Antibody variants against an archaeal OB domain

The target is an OB domain-containing protein from Archaea, and the site poses a problem of mixed chemistry. Its strands present aliphatic and aromatic side chains among several arginines, with an aspartate nearby. A binder has to cover the greasy patches while leaving each charge either solvated or paired.

Target sequence: MAIDARTKAILKHAGLNRDISPAKKFKTPPPTPSPRTSIQSLVAERPFARVEVVILRKYPRRYVSNQRYTGYVAAACGRDETGFVGLVLWGEQVDEVRVGDLVRIEAGWARRHAGDMIISSGRNGRMSVIEG

Starting antibody Fv: VH: EVQLVQSGAEVKKPGSSVKVSCKASGYTFNDYIISWVRQAPGQGLEWMGEIDLILGVTYYAQKFQGRVTITADESTSTAYMELSSLRSEDTAVYYCARGRLVGGFAFDYWGQGTLVTVSS VL: NFMLTQPHSVSESPGKTVTISCTRSSGSIALLTAQWYQQRPGSAPTTVIYRDNKRPSGVPDRFSGSIDSSSNSASLTISGLKTEDEADYYCQSYDLSTQDYVFGGGTKLTVL

Predicted complex (target, then binder):
Amino acid sequence: MAIDARTKAILKHAGLNRDISPAKKFKTPPPTPSPRTSIQSLVAERPFARVEVVILRKYPRRYVSNQRYTGYVAAACGRDETGFVGLVLWGEQVDEVRVGDLVRIEAGWARRHAGDMIISSGRNGRMSVIEG
Amino acid sequence: EVQLVQSGAEVKKPGSSVKVSCKASGYTFNDYIISWVRQAPGQGLEWMGEIDLILGVTYYAQKFQGRVTITADESTSTAYMELSSLRSEDTAVYYCARGRLVGGFAFDYWGQGTLVTVSS
Amino acid sequence: NFMLTQPHSVSESPGKTVTISCTRSSGSIALLTAQWYQQRPGSAPTTVIYRDNKRPSGVPDRFSGSIDSSSNSASLTISGLKTEDEADYYCQSYDLSTQDYVFGGGTKLTVL
Repeated sequence: MAIDARTKAILKHAGLNRDISPAKKFKTPPPTPSPRTSIQSLVAERPFARVEVVILRKYPRRYVSNQRYTGYVAAACGRDETGFVGLVLWGEQVDEVRVGDLVRIEAGWARRHAGDMIISSGRNGRMSVIEG
Repeated sequence: EVQLVQSGAEVKKPGSSVKVSCKASGYTFNDYIISWVRQAPGQGLEWMGEIDLILGVTYYAQKFQGRVTITADESTSTAYMELSSLRSEDTAVYYCARGRLVGGFAFDYWGQGTLVTVSS
Repeated sequence: NFMLTQPHSVSESPGKTVTISCTRSSGSIALLTAQWYQQRPGSAPTTVIYRDNKRPSGVPDRFSGSIDSSSNSASLTISGLKTEDEADYYCQSYDLSTQDYVFGGGTKLTVL
């Protein structure tokens, strides 16, 4: 079954650049929360500090193997008060994130493909489920 | 210019199956979702399920799980809905409708409808 | 797992304004959105409002949608009523638990 360009764009997000921090040598205090970026304020092909979305739909996982990533991914759709966004979940996120969860993505990456804004944690960011 | 053109009306006997087609034109077929919605005579609208051509997956409303099969042929830009084990209460106009992955759960274009009559 | 309740019918005179309500019995309509479809007799539905308050291209600006979070309801407002607006109107919202789409029972608008 063929995968269209939107699905491929979501999967290619796994190739985001990564920075390796030396912070593992020192314990730092928890950082002050970054300002939240609303979905309507996202800029395609740019990183963002923090986005929070409610997950409205989660699609079945798919196995992906390419030069940047091998493993399971899943697409999802979520929103905040300003708009709707697609999400790419990968690795453990696929099983941890559920419909109805409020999810925080920090140091993430935004892409636009075929008119849709799509976000993920990328290689440098993190995704967490916020207790409600 | 976006069009969804459905197959013609059908008369079926109880216990049989029907397969309705929905041919899309004027847009990139694989970039969208096709949903199926039916309307019994004098009644409201009822969502049956969808095929997500972006991801290649199907979702079915719980009421129709096990009786409905939604497929697509990308080479002809055509979606299909097959309903099995037909009963008289399945008499309805069946519509296909287009949606988007990140679209807020709305349909933007509708087919003209296909009347399926199940008579004893 | 929820219901969308609309009045069975509404009527109003040409040139006037009508509002059709749609009340969601559980789960936030503001979170889960409201859509409005117009169906003229013998015709397929057409979308007049999506994502609470947005109009597709070609829908006149006299059609507007709104959400009232306190009553968990959506409203379709049609100002400057024309006889061509006589139709059935359905609201629709998203079911988070089943991931399917739920329609209200429909409202017949009569333009006197």

All structures here are computed, and every statement about binding rests on a prediction of the interface, with nothing measured. Numbering runs sequentially along each chain and follows no antibody scheme. Binder residues are marked heavy or light. Each round is compared with the baseline, the best design up to that point.

Round 1 makes heavy I54S + heavy L55T in CDR-H2. Heavy I54 only grazes target R6, while heavy L55 lies against target Y59 and has a backbone hydrogen bond to target R62. Predicted affinity is lower, and the starting design stays the baseline. The serine finds no lasting partner, and the threonine just brushes target R62. Small polar side chains probably cover this surface less well, though the cost cannot be split between the changes.

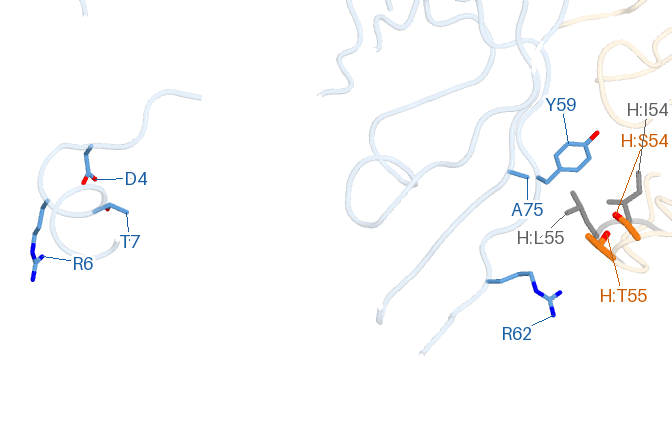
Heavy I54S + heavy L55T near target R6, Y59 and R62, with old side chains gray, new ones orange and target residues blue. Here and below, any dashes link polar atoms that lie close in one sampled model; the text goes by what most predictions agree on, which may be fewer bonds.

Round 2 pairs heavy N30R + light Q99W. Heavy N30 in CDR-H1 has no persistent contact, and light Q99 in CDR-L3 makes a backbone hydrogen bond to target R57. The pair is predicted to weaken binding greatly and is dropped. The complex cannot be placed reliably, so there are no new contacts to read. A bulky indole or added positive charge near a basic site could each be responsible.

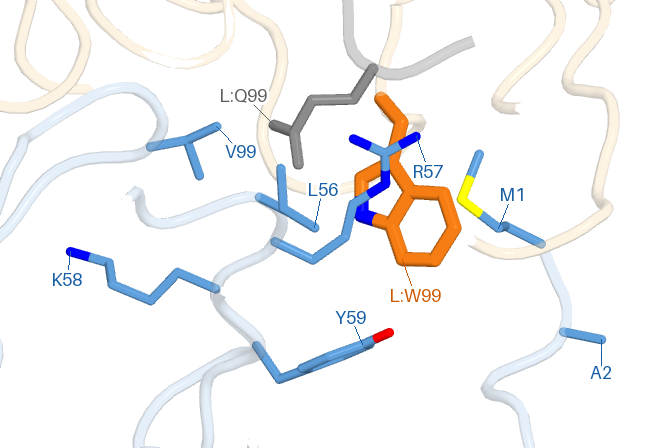
Light Q99W with target L56, R57, K58 and V99.

Round 3 tries heavy R100L in CDR-H3, where the arginine forms a salt bridge with target D116. Predicted affinity falls, so the arginine stays. Leucine holds no steady contact, and heavy L101 also loses target Y59 while light L31 loses target L56. The charge pair may both attract the target and help seat the surrounding loops.

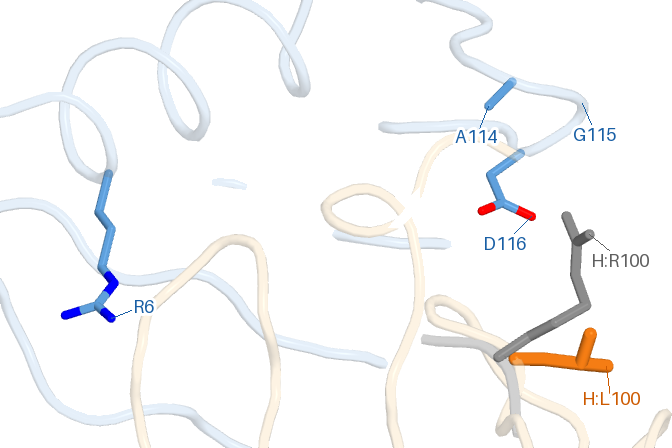
Heavy R100L with target A114, G115 and D116.

Round 4 combines heavy L101H + light L96Y. Heavy L101 rests on target Y59, and light L96 on target L56 and V99. Predicted affinity is about the same, and the baseline stands. The histidine still meets target Y59, the tyrosine covers target V99 and G100, and light Q99 gains packing against target R57. Both rings seem able to substitute for leucine, although opposing effects could be cancelling.

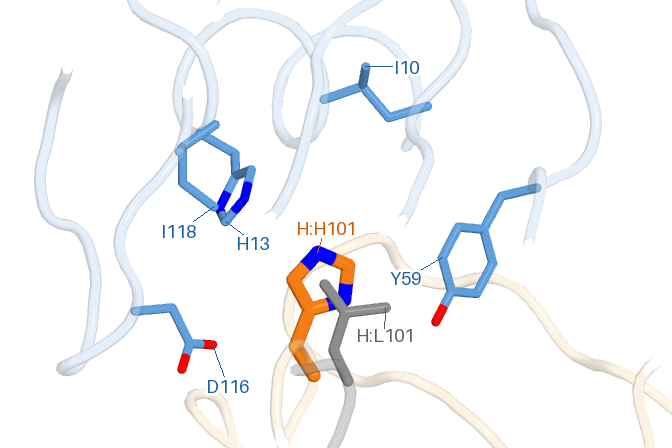
Heavy L101H among target I10, H13, Y59 and I118.

Round 5 changes a CDR-H3 residue that leans on target L56, with heavy F105I. Predicted affinity is much lower, and the change is discarded. The isoleucine touches target F84 instead. Hydrophobicity alone appears insufficient here, and the reach and flat face of the phenyl ring probably matter.

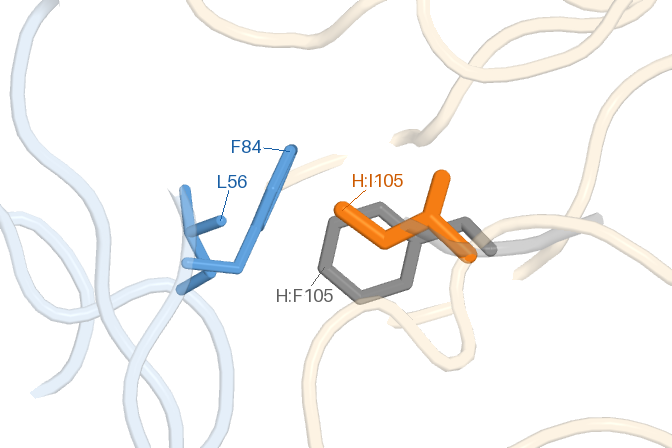
Heavy F105I with target L56 and F84.

Round 6 makes heavy Y32L in CDR-H1, at a tyrosine with no regular contact with the target. This is predicted to weaken binding sharply, and the tyrosine is retained. Leucine makes no steady contact either, so the contacts do not explain the loss. The ring might support the shape of neighbouring loops.

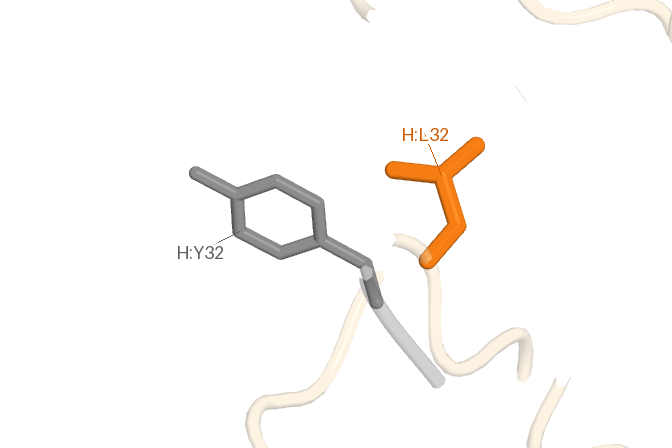
Heavy Y32L, with the old binder overlaid on the new pose and no target residue near enough to draw.

Round 7 tests heavy L55I + light Y94R. Heavy L55 contacts target Y59 and R62, while light Y94 in CDR-L3 lies on target L56 and hydrogen bonds to its backbone. Predicted affinity drops steeply, and neither change is kept. No dependable bound arrangement emerges. An arginine beside target L56 and R57 could bring both poor solvation and charge repulsion, but this round does not isolate it.

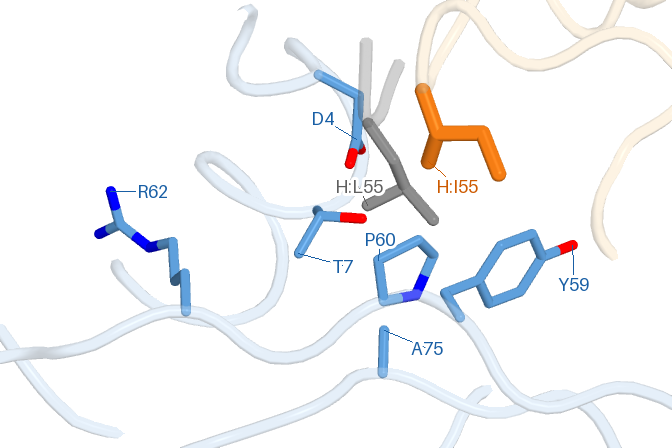
Heavy L55I with target Y59, P60, R62 and A75.

Round 8 brings heavy N30Y + heavy R100Q. The asparagine has no stable partner on the target, and the arginine pairs with target D116. Predicted affinity is lower, leaving the baseline as it is. Neither new residue engages the target, and heavy L101 again loses target Y59. Together with round 3, this suggests that heavy position 100 needs its charge, which neither a greasy nor a neutral polar residue supplies. The new tyrosine may also contribute to the loss.

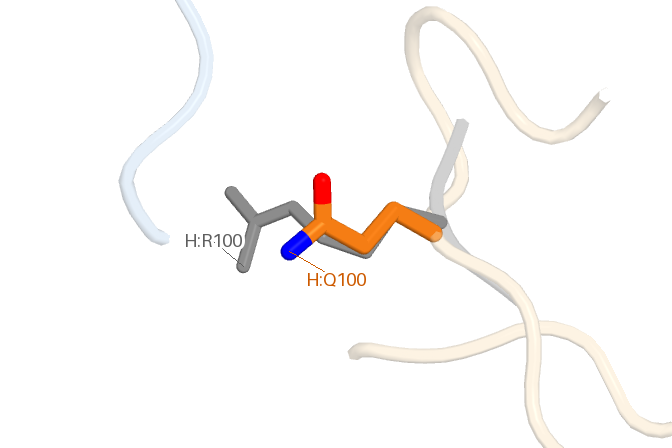
Heavy R100Q, with the old binder superimposed on the new pose and no target residue within drawing range.

Round 9 is light L96A, at the leucine touching target L56 and V99. Predicted binding is essentially unchanged, and the leucine stays. Alanine only skims those residues, while heavy G56 gains a backbone hydrogen bond to target R62 and light Y94 gains packing on target R57. Either these compensate or the leucine contributes little. With round 4, the position looks tolerant of size.

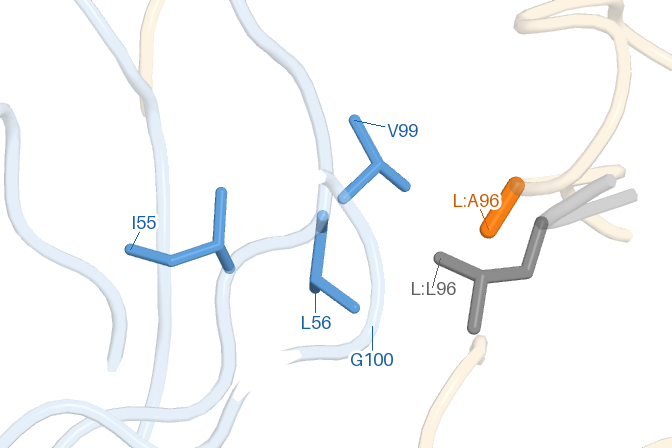
Light L96A with target I55, L56, V99 and G100.

Round 10 makes light D52G in CDR-L2, at an aspartate with no lasting target contact. Predicted affinity is higher, and this design becomes the baseline. Glycine has no steady contact either, but light Q99 now lies against target R57. The effect seems indirect, perhaps through added backbone freedom or the removal of a charge, and the contacts do not settle the cause.

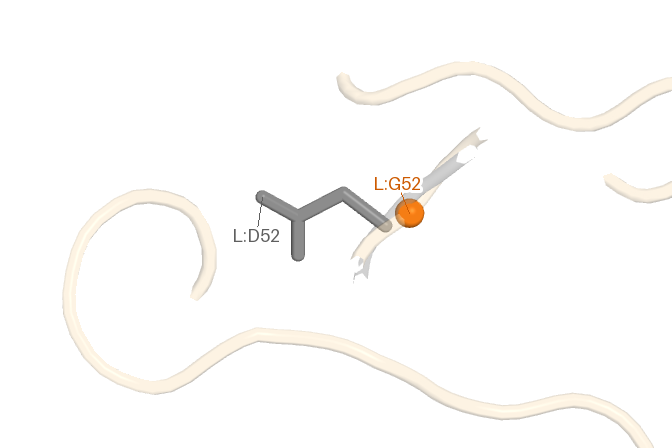
Light D52G, with no target residue close enough to show.

Round 11, now carrying light D52G, tries heavy F105G. In this baseline the phenylalanine spans target L56 and F84. The change is predicted to weaken binding severely and is set aside. The modelled complex has no trustworthy placement. Since isoleucine also fares poorly here, the likely explanation is that the ring fills a hydrophobic space that smaller residues cannot.

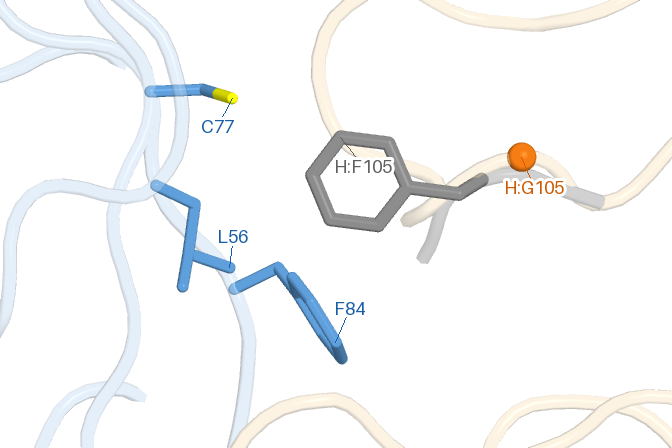
Heavy F105G with target L56, C77 and F84.

Round 12 introduces heavy E50W in CDR-H2, where the glutamate forms a salt bridge with target R57. Predicted affinity is lower, so the glutamate remains. Tryptophan lies against target R57 and Y59. Heavy V102 gains target G86, and heavy F105 and light Y101 gain target R57, while heavy I54 loses target H13 and light Q99 loses its packing on target R57. The new contacts apparently do not repay the loss of a countercharge for that arginine.

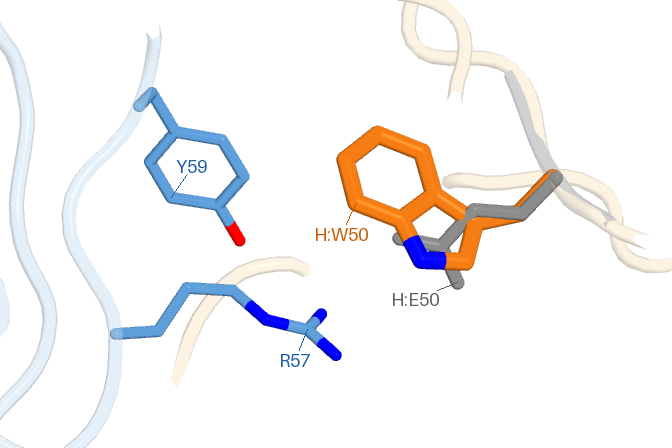
Heavy E50W with target R57 and Y59, the old binder overlaid on the new pose.

Round 13 makes heavy D31R in CDR-H1, where the aspartate sits against target A114. Predicted affinity is far lower, and the change is not kept. Arginine touches the same residue, so the contacts leave the result unexplained. Reversing a negative charge near an arginine-rich target is a plausible cause.

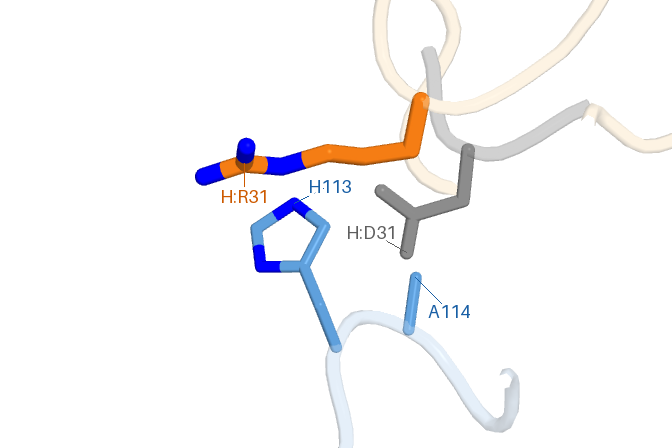
Heavy D31R beside target H113 and A114.

Round 14 joins heavy L55I + heavy G104L. In this baseline heavy L55 contacts target I10, Y59 and A75 and has its backbone hydrogen bond to target R62, while heavy G104 just reaches target F84. The pair is predicted to weaken binding and is dropped. Isoleucine keeps the leucine's contacts except target A75, and heavy L104 meets target R57 and C77. Branching near the backbone may fit less well, or CDR-H3 may need its glycine. The complex does hold together with heavy L55I, which hints that light Y94R is the larger problem in round 7.

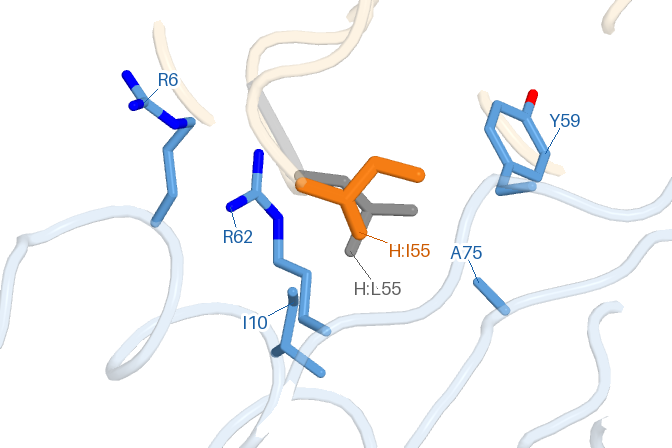
Heavy L55I among target I10, Y59, R62 and A75.

Round 15 tries heavy G56A, at a glycine in glancing contact with target R6 and R62. Predicted affinity stays roughly level, and the baseline holds. The alanine makes a backbone hydrogen bond to target R62. There seems to be room for a methyl group, with no evident benefit.

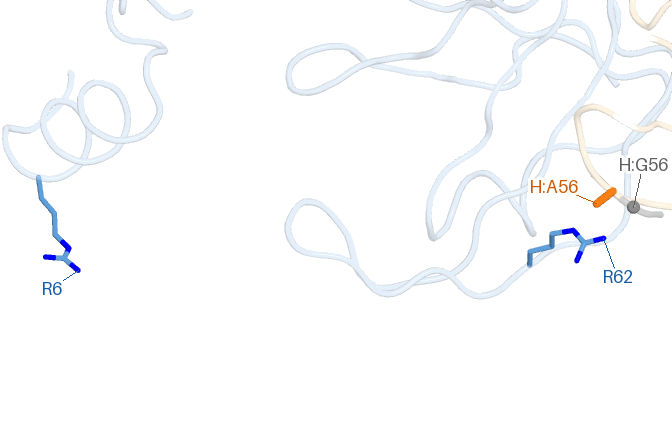
Heavy G56A with target R6 and R62.

Round 16 makes light Y94V. The tyrosine here covers target L56 and hydrogen bonds both to that residue's backbone and to target R57. Predicted affinity is much lower, and the change is discarded. Valine keeps no steady hold on the target, although heavy F105 gains target R57. It is probably too short to replace the packing, and its side chain cannot form hydrogen bonds.

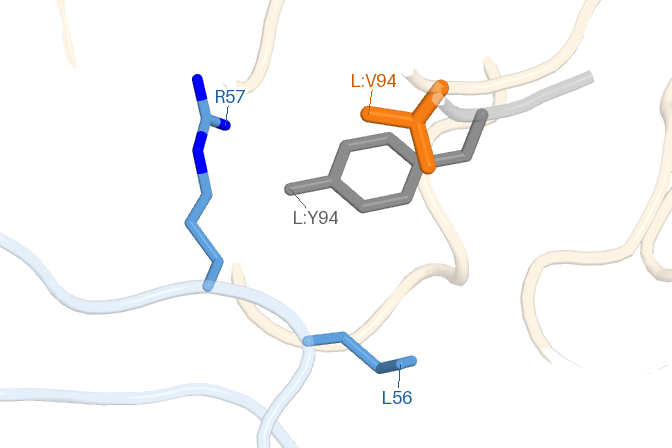
Light Y94V with target L56 and R57.

Round 17 combines heavy D52L + light Y94L. Heavy D52 in CDR-H2 only brushes target Y59, and light Y94 engages target L56 and R57 as before. The pair is predicted to strengthen binding greatly and becomes the baseline. Heavy L52 settles against target Y59, which heavy L55 gives up, and light L94 keeps the packing on target L56. New hydrogen bonds run from heavy E50 to target Y59 and from light Q99 to the backbone of target L56. Leucine probably suits the target's aromatic ring better than aspartate does. At light position 94 it seems to reach where valine cannot, with light Q99 taking over the backbone bond. Neither change is tested alone, so the credit belongs to the pair.

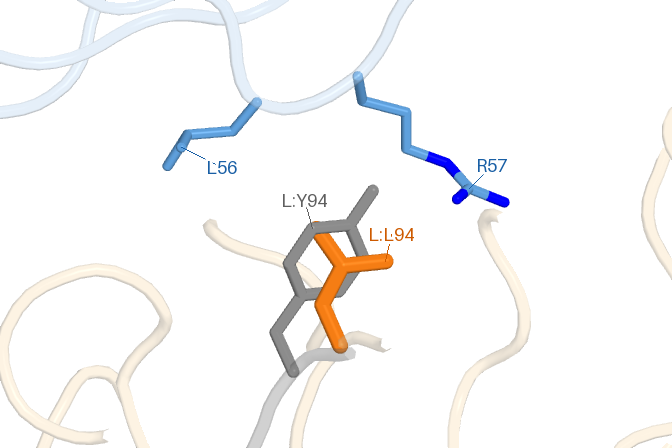
Light Y94L with target L56 and R57.

The best design overall carries heavy D52L + light D52G + light Y94L. Its predicted affinity is far higher than that of the starting antibody, and its interface is modelled with confidence.

Final sequence: VH: EVQLVQSGAEVKKPGSSVKVSCKASGYTFNDYIISWVRQAPGQGLEWMGEILLILGVTYYAQKFQGRVTITADESTSTAYMELSSLRSEDTAVYYCARGRLVGGFAFDYWGQGTLVTVSS VL: NFMLTQPHSVSESPGKTVTISCTRSSGSIALLTAQWYQQRPGSAPTTVIYRGNKRPSGVPDRFSGSIDSSSNSASLTISGLKTEDEADYYCQSLDLSTQDYVFGGGTKLTVL

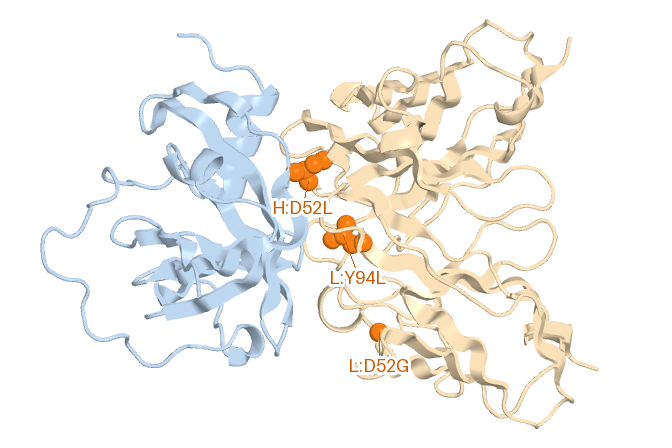
The whole final complex, with the target pale blue, the binder pale orange and the side chains that differ from the start as orange spheres.

The predictions favor a binder that covers the target's hydrophobic strand residues with side chains of sufficient reach. Heavy F105 is best left aromatic, lying across target L56, R57, C77 and F84. Light position 94 needs to reach target L56, as tyrosine and leucine do, and the best combination has leucine both there and at heavy position 52 against target Y59. Heavy I54 and L55 are favored as a hydrophobic pair and finish against target I10. Heavy V102 and light L31 add further packing, though no round varies them.

Around that surface, the predictions favor paired charges, with heavy E50 opposite target R57 and heavy R100 opposite target D116. They also prefer aspartate to arginine at heavy position 31. Away from direct contact, they favor tyrosine at heavy position 32 and glycine at light position 52. Light position 96 and heavy positions 56 and 101 appear to tolerate the substitutions tried. The changes to avoid are shrinking heavy F105, placing valine or probably arginine at light position 94, trading a salt bridge for bulk, and adding positive charge where the target offers no acidic partner.